Target, a DUF3592 domain-containing protein from Verrucomicrobiae: MRDVKNDSSPNPLKTPLHLAGRIWKAFLGLGIATAGCIFAQYLWGSYERAAEMDSWIELPCIIETTNIDDSQLNQRGVPKYILTVTYRYSHEGKERTSDRVKRLPTEGSDPRKVKNKEKRYPVGTETVCYVKPDDPAFAILKKDSKAGLYSIWFPCLFIVGGAGMTLSALFRRN

Starting design, a 64-residue minibinder: NGSGDEEEEEEEKKKKYAELKEIQDEAMDTYVKFIQDPDNTELGLKLFALQIKHFKIFKEILQD

Folding the sequences together gives this model.
């Protein structure tokens, strides 16, 4: 018998089961709260990146090339479609070229969705790009969404609920 | 000129937000039951699963 289950607890009828149940409940609560924290940090980081882009410099640009690269495969050997858009802009008298549509590469397994996004960037189109003030070679065509902040209440529910479950298990409140 | 394709993409986005709302509503209903019975590990596990499902869909929205 394990020492925990055979200890000299004053409540022998339910001591091993009661302790094991409390430990399990504390771990489950901790897991829920930890996952909530990770999700909240992800959403907050997403918002901070999008909010920082409010300071980026809006410049006119012209689309030079637009195509879909289907030469790569994902981890399962299925074709991965990557939208490649190059555009030219001028910053402080210097001509620059960027190939970034969004901060992260535009890719997917559904060729229809990637092709629909390609239609947004016809060659020769005059549009706007957003240039990072600290690194003028870094430009994008579409800013990150601030939507993450509006959903942060959801993981916060699990942080509170998970913490409450953990505290209850530790302090014998139920 | 691509108007039909833009409309289809907008409809798909609306579907994702509707799915999020369904998950949020179910999570709120489950959470209300959970605060009344905080020792119920089945409800806790359900909340954990809903949290993961919500995160996966919202991550797709943010990356789109």
């Amino acid at each position: 018998m394990r020492d925990v289950k055979n200890d000299s607890s004053p409540n022998p009828l339910k001591t091993p089961l009661h302790l094991a149940g409390r430990i399990w409940k504390a771990f489950l609560g901790l897991g829920i709260a930890t996952a909530g924290c990770i999700f909240a940090q992800y959403l907050w980081g997403s918002y901070e990146r999008a909010a920082e882009m409010d300071s980026w410099i809006e410049l006119p640009c012209i689309i030079e090339t637009t195509n879909i690269d289907d030469s790569q495969l994902n981890q399962r050997g299925v074709p991965k479609y990557i939208l490649t858009v190059t555009y030219r802009y001028s910053h402080e008298g210097k001509e620059r070229t960027s190939d970034r549509v969004k901060r992260l590469p535009t890719e997917g397994s559904d060729p229809r969705k990637v092709k629909n996004k390609e239609k947004r960037y016809p060659v020769g189109t005059e549009t706007v790009c957003y240039v990072k003030p600290d690194d003028p070679a870094f430009a994008i065509l579409k800013k990150d969404s601030k939507a993450g902040l509006y959903s942060i209440w959801f993981p916060c529910l699990f942080i509170v609920g998970g913490a409450g479950m953990t505290l209850s298990a530790l302090f014998r409140r139920n | 000129n691509g108007s039909g394709d833009e409309e289809e993409e907008e409809e798909e986005k609306k579907k994702k937000y509707a799915e999020l709302k369904e998950i949020q509503d179910e999570a709120m209903d489950t959470y209300v039951k959970f605060i009344q019975d905080p020792d119920n590990t089945e409800l806790g596990l359900k909340l954990f699963a809903l949290q993961i499902k919500h995160f996966k869909i919202f991550k797709e929205i943010l990356q789109d």

The site is a largely helical, hydrophobic stretch of the target with basic residues nearby. The binder's first helix lies against target W153, F154, L157, G161 and M165, and its acidic N-terminal end reaches R112, K113, K119 and R120. Its second helix runs along target L28, I32, A35, F39, Y42 and L43, and its tail meets K102 and K117.

All structures and binding effects here are computed, not measured. Each candidate is compared with the parent sequence, the best design up to that point. Swaps always refer to binder residues.

## Position 24

What does Q24E do in the first helix? It is predicted to strengthen binding, and it enters the parent sequence. The glutamate rests against target W153 and F154 just as the glutamine did, keeping the same reach while adding a negative charge. No new salt bridge appears, so the contacts leave the gain unexplained.

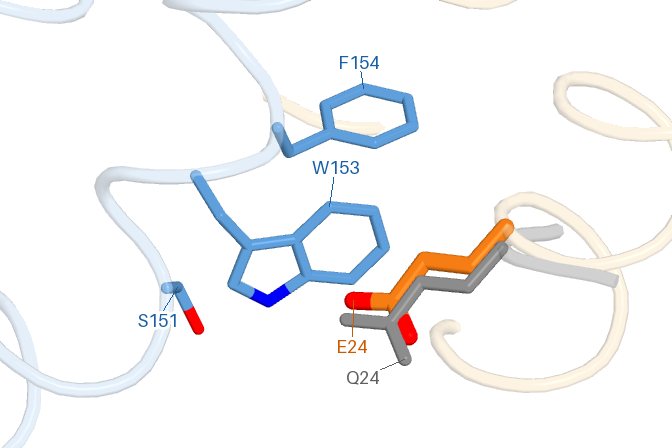
Q24E beside target S151, W153 and F154, with the old side chain in gray, the new one in orange and target residues in blue. Throughout, dashed lines are the polar contacts of just the one model drawn; the discussion ignores those that don't recur across predictions.

## Position 45

How does L45T fare in the second helix? Predicted binding stays about the same, and the parent sequence is kept. Leucine leans on target L28, which the shorter, more polar threonine only grazes. That hydrophobic contact seems to contribute little.

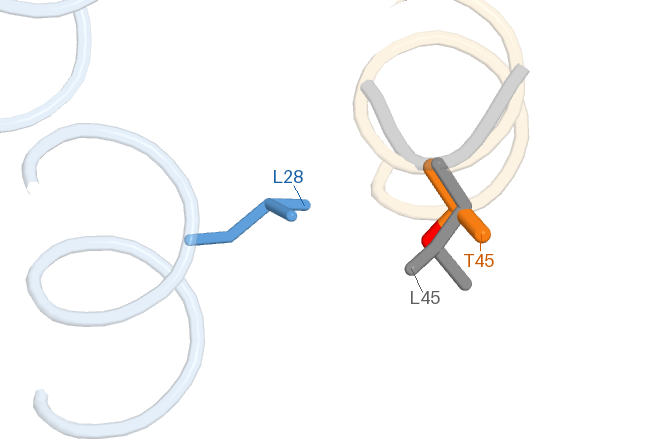
L45T next to target L28.

## Positions 8 and 24

What happens with E8P/E24D, both in the first helix? The pair is predicted to destabilize the complex and is dropped. Proline gives up the salt bridge from binder E8 to target R112 and only brushes N116. Aspartate, a carbon shorter than glutamate, keeps target F154 but loses W153. Lost reach could be responsible, as could proline's tendency to disrupt helices, and this candidate cannot separate the two.

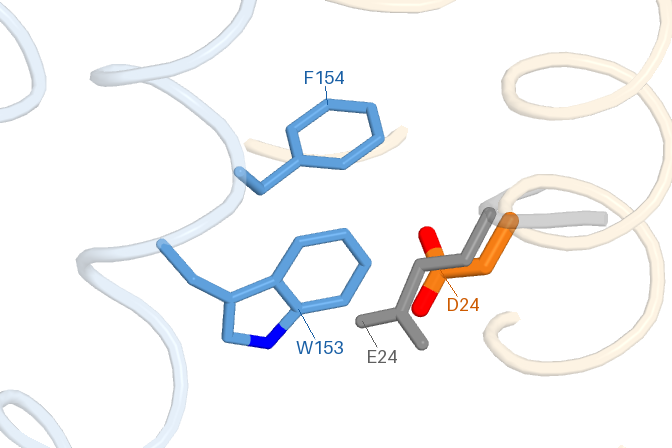
E24D with target W153 and F154.

## Positions 28 and 51

Does M28F/Q51K change the picture? It is predicted to weaken binding severely and is discarded. In the parent sequence, binder M28 lightly touches target W153 and L157, while binder Q51 lies against A35 and F158 and hydrogen bonds to the backbone of G36. The candidate cannot be placed reliably on the target, so its contacts are unknown. A rigid ring may fit poorly at 28, or a lysine's charge may be costly among the nonpolar residues around 51.

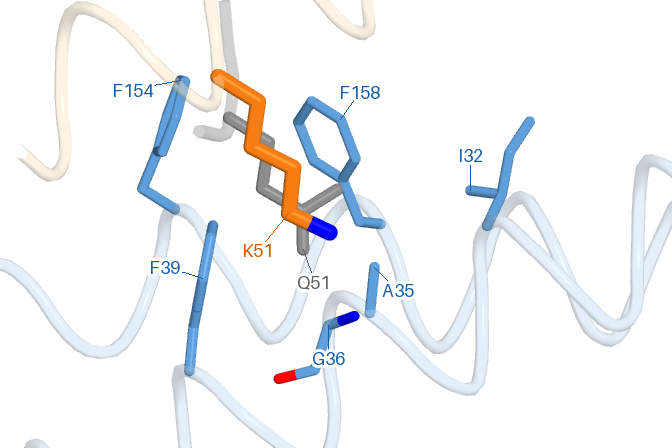
Q51K with target I32, A35, G36, F39, F154 and F158.

## Position 62

What comes of L62V, near the end of the second helix? Binding is predicted to weaken, so leucine stays. Leucine reaches the ring of target Y42, whereas valine only skims S46 and K102. The shorter side chain probably fills this space less well, and its branching next to the backbone is also less suited to a helix.

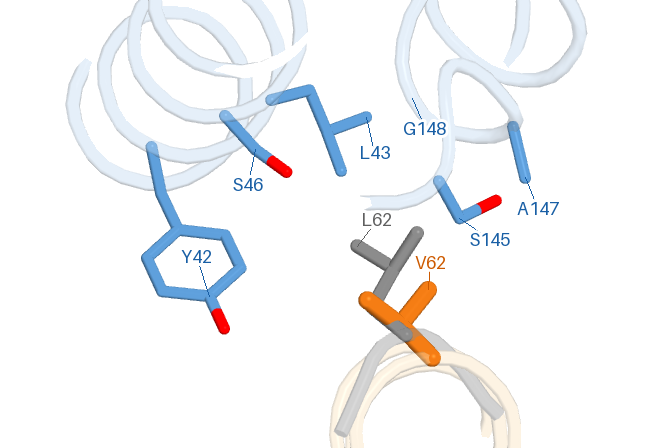
L62V among target Y42, L43, S46, S145, A147 and G148.

## Position 8

What is the effect of E8S? The predicted stability of the complex hardly moves, and the swap is not kept. The salt bridge to target R112 disappears, and serine finds no lasting partner. That bridge looks dispensable, which suggests that E8P/E24D suffered from the proline itself or from the shorter side chain at 24.

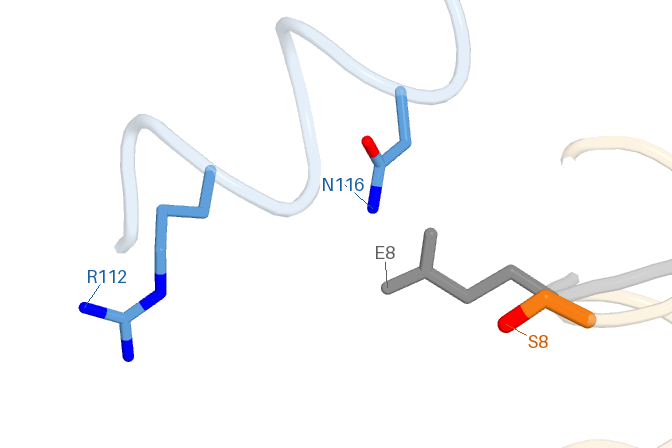
E8S near target R112 and N116.

## Position 27

How does the first helix respond to A27N? The swap is predicted to destabilize the complex greatly, and alanine remains. Its methyl group sits against target F154, while the asparagine version yields no trustworthy bound structure. A likely reading is that this spot is tight and nonpolar, with little room for a larger side chain and no partner for an amide.

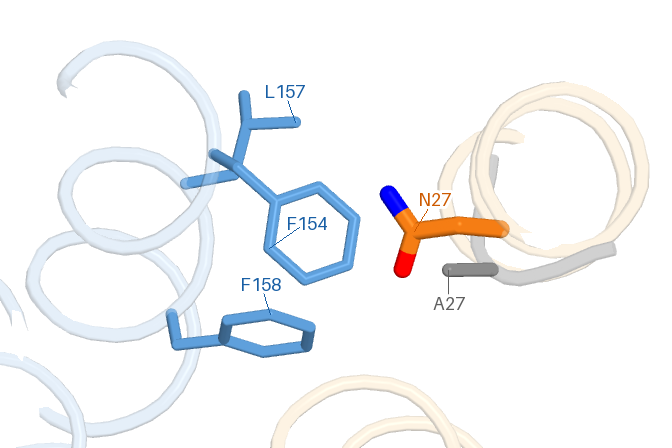
A27N facing target F154, L157 and F158.

## Positions 41 and 55

Where does T41R/F55W lead? It is predicted to weaken binding and goes no further. Binder T41 touches target W24 and L28, but arginine keeps only W24. At 55, tryptophan retains phenylalanine's contacts with target F39 and Y42 and adds I38. A charge beside a hydrophobic patch or an oversized ring could each be at fault. Either way, the added contact does not guarantee a better design.

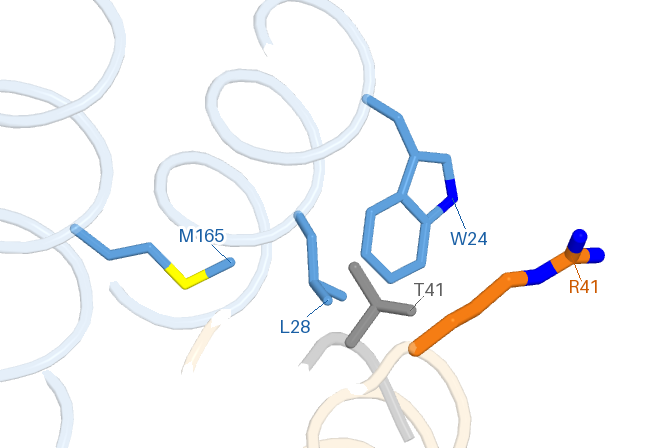
T41R with target W24, L28 and M165.

## Positions 39 and 64

What follows from D39N/D64N, in the connecting loop and at the C-terminus? Predicted binding is essentially unchanged, and the parent sequence stands. Binder D39 rests against target K25, while asparagine makes only glancing contact with K25 and N174. At 64, the salt bridge to target K117 becomes a hydrogen bond, and the backbone bond to K102 persists. Neither side-chain charge appears essential here.

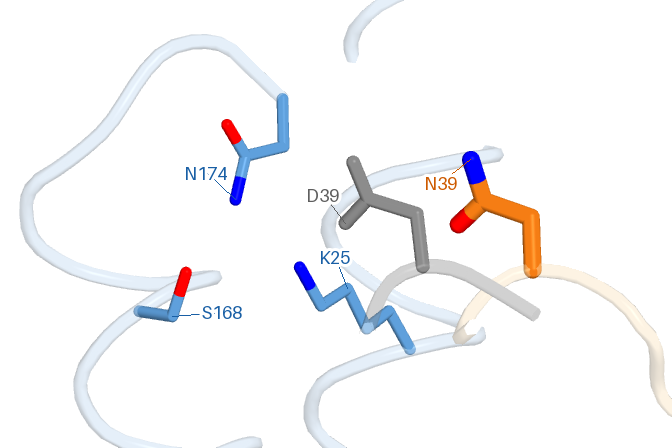
D39N near target K25, S168 and N174.

## Position 54

What does H54W bring to the second helix? This swap is predicted to stabilize the complex and is carried forward. Histidine touches target F39 and F154. Tryptophan gives up F39 but spreads across L43, S151, F154 and P155, bridging separate helical segments of the target. Its broad ring system probably fills a mostly nonpolar hollow that histidine leaves partly empty.

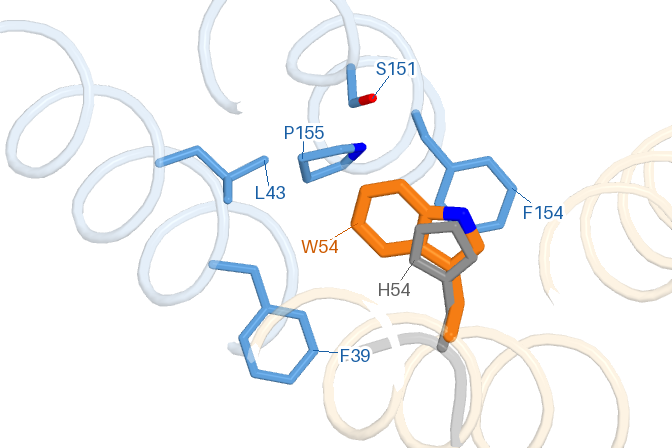
H54W among target F39, L43, S151, F154 and P155.

## Position 6

Does E6K matter, near the start of the first helix? It makes no real difference to predicted binding, so glutamate is retained. Neither side chain holds a steady contact with the target, which plausibly explains why even a charge reversal is tolerated.

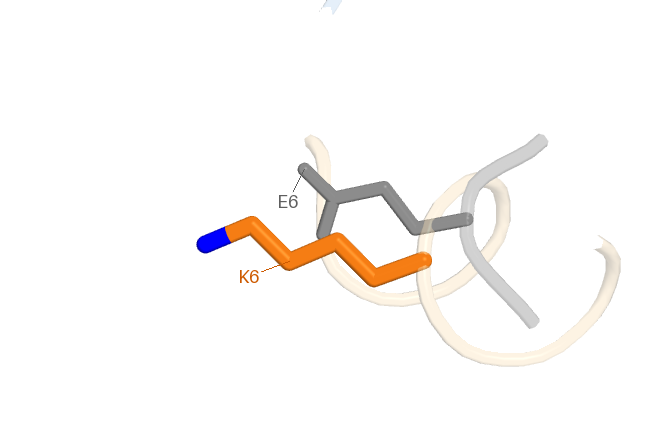
E6K, with no target residue close enough to be drawn.

## Positions 5 and 58

How does D5G/F58M turn out? Together the swaps are predicted to strengthen binding, and both join the parent sequence. Glycine loses the salt bridge from binder D5 to target K119 and only brushes N116 and K119. Binder F58 touches target L43, A147, G148 and S151, of which methionine keeps just S151.

Elsewhere, binder E9 gains a salt bridge to target K117, binder L62 meets A147, and binder E8 trades R112 for N116. A flexible methionine may sit more easily beside the bulky binder W54, but the contacts give no clear explanation, and neither swap can be credited alone.

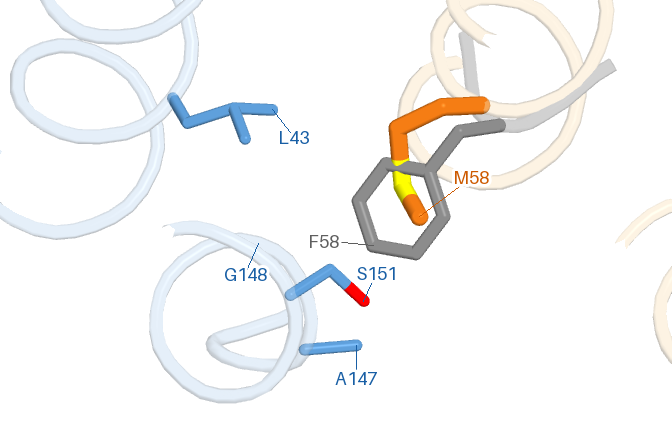
F58M with target L43, A147, G148 and S151.

## Positions 27 and 62

What about A27M/L62R, one swap in each helix? A large loss of binding strength is predicted, and the candidate is set aside. In the parent sequence, binder A27 meets target F154, and binder L62 lies against Y42, A147 and G148. No dependable arrangement emerges after the swaps. Crowding at 27 would agree with the A27N result, although arginine also brings a charge into a nonpolar contact and may share the blame.

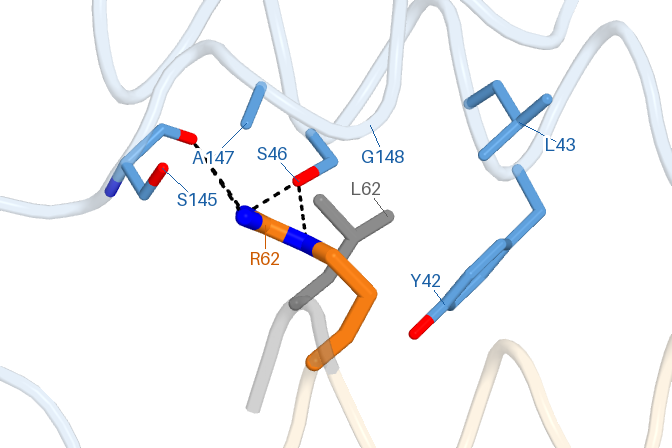
L62R among target Y42, L43, S46, S145, A147 and G148.

## Positions 48 and 64

What does F48H/D64I do to the complex? The pair is predicted to stabilize it, and the parent sequence takes on both swaps. In the second helix, histidine keeps phenylalanine's contact with target I32 but loses G31. At the terminus, isoleucine forfeits the salt bridge to target K117, while its backbone keeps a hydrogen bond to K142 and adds one to K102.

Binder D39 also gains a salt bridge to target R172, and binder Q51 shifts from A35 to I32, though binder E12 loses K113 and binder L62 loses Y42. The benefit may come from a small resettling of the whole binder and cannot be assigned to either swap.

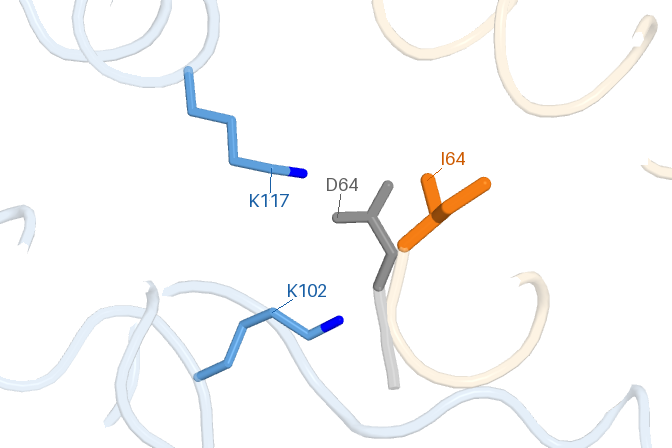
D64I beside target K102 and K117.

## Positions 2 and 51

Does G2P/Q51L shift the balance? Predicted binding remains about level, and neither swap is adopted. Binder G2 skims target K119, R120 and P122, whereas proline has no stable contact. Binder Q51 hydrogen bonds to the backbone of target I32 and touches I32, F39 and F158. Leucine loses that bond and lies against A35, F39, F154, P155 and F158, so wider hydrophobic contact may be making up for it.

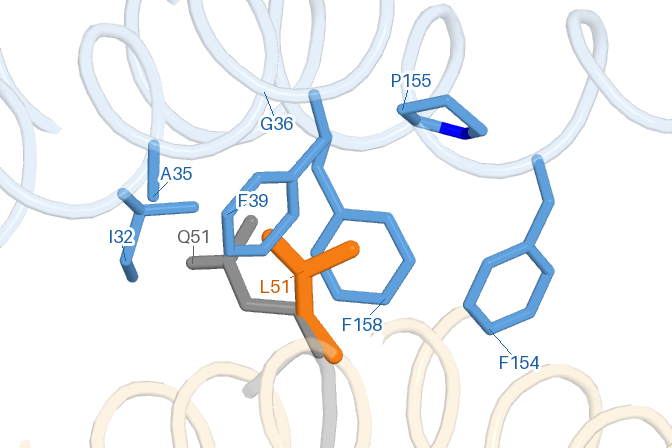
Q51L among target I32, A35, G36, F39, F154, P155 and F158.

## Positions 54 and 63

How does W54H/Q63A compare? It is predicted to destabilize the complex and is not retained. Histidine holds on to target F154 but gives up tryptophan's contacts with L43, S151 and P155. With alanine at 63, the backbone hydrogen bond to target K102 is gone, leaving light contact with K102 and K117. Binder K13 also comes near the like-charged target K142. Any of these changes could contribute.

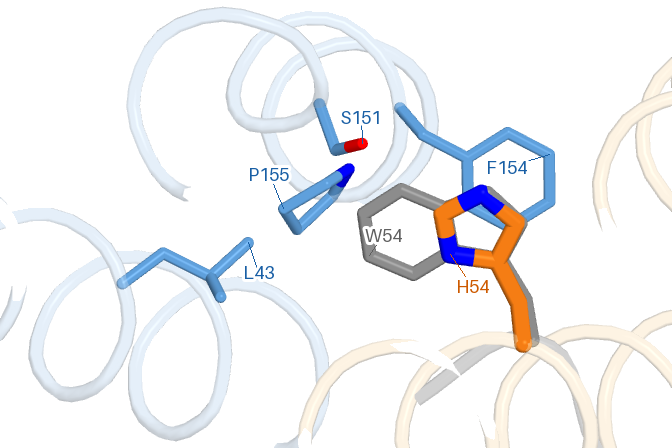
W54H, from the W54H/Q63A candidate, with target L43, S151, F154 and P155.

## Position 54 by itself

What does W54H do alone? It is predicted to weaken binding, so tryptophan stays. The smaller ring again reaches only target F154. Binder D39 also exchanges target S168 and R172 for K25, and binder F34 loses G161, hinting that tryptophan helps position the whole binder. This swap is enough to cause a predicted loss without Q63A.

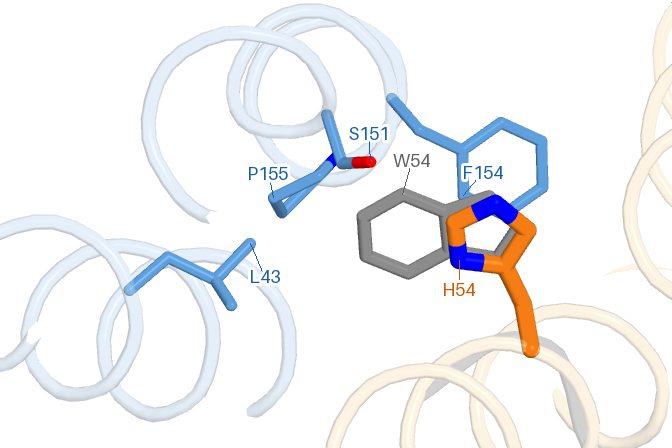
W54H with target L43, S151, F154 and P155.

## Positions 6 and 54

What results from E6K/W54H? Weaker binding is predicted, and the parent sequence is unchanged. Binder E6 now lies against target R120, and lysine does the same. Histidine at 54 once more loses target L43, S151 and P155. Since E6K was neutral earlier and W54H is unfavorable alone, the missing tryptophan is the likelier cause.

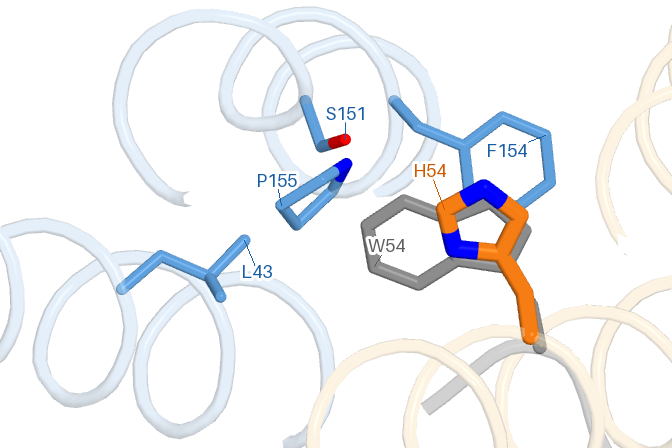
W54H, from the E6K/W54H candidate, with target L43, S151, F154 and P155.

## The resulting design

The best design overall carries D5G/Q24E/F48H/H54W/F58M/D64I. It is predicted to bind far more strongly than the starting design, with a confidently modelled interface.

Its sequence is: NGSGGEEEEEEEKKKKYAELKEIEDEAMDTYVKFIQDPDNTELGLKLHALQIKWFKIMKEILQI

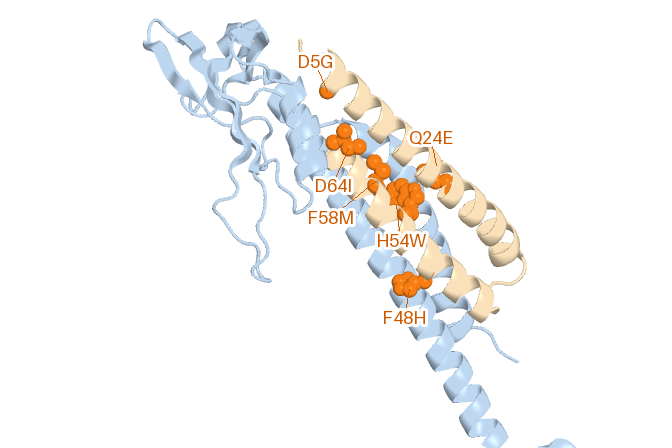
The whole final complex, with the target in pale blue, the binder in pale orange and side chains that differ from the start as orange spheres.

## What this target wants

The predictions favor a binder that fits closely around target F154. The clearest preferences are a large aromatic at binder position 54, with tryptophan spanning target L43, S151, F154 and P155, and a small alanine at 27. Glutamate is favored over glutamine at 24, beside target W153, and leucine over valine at 62. Position 51 appears to accept either a hydrogen-bonding glutamine or a hydrophobic leucine.

Binder Y31, F34, L47 and F55 supply further aromatic and hydrophobic contact along target L157, G161, M165, F158, F39 and Y42, though none is varied alone. G5 with M58, and H48 with I64, are supported only as pairs. The backbone of the binder's tail hydrogen bonds to target K102 and K142, while the side chains at 6, 8 and 45 tolerate the swaps E6K, E8S and L45T.

The predictions argue against asparagine at 27 and against shrinking the side chains at 54 or 62. They also disfavor A27M/L62R, M28F/Q51K, T41R/F55W and E8P/E24D. Those pairs suggest, without isolating a cause, that it is best to avoid bulk in tight spots, positive charges against the hydrophobic face, and proline within a helix.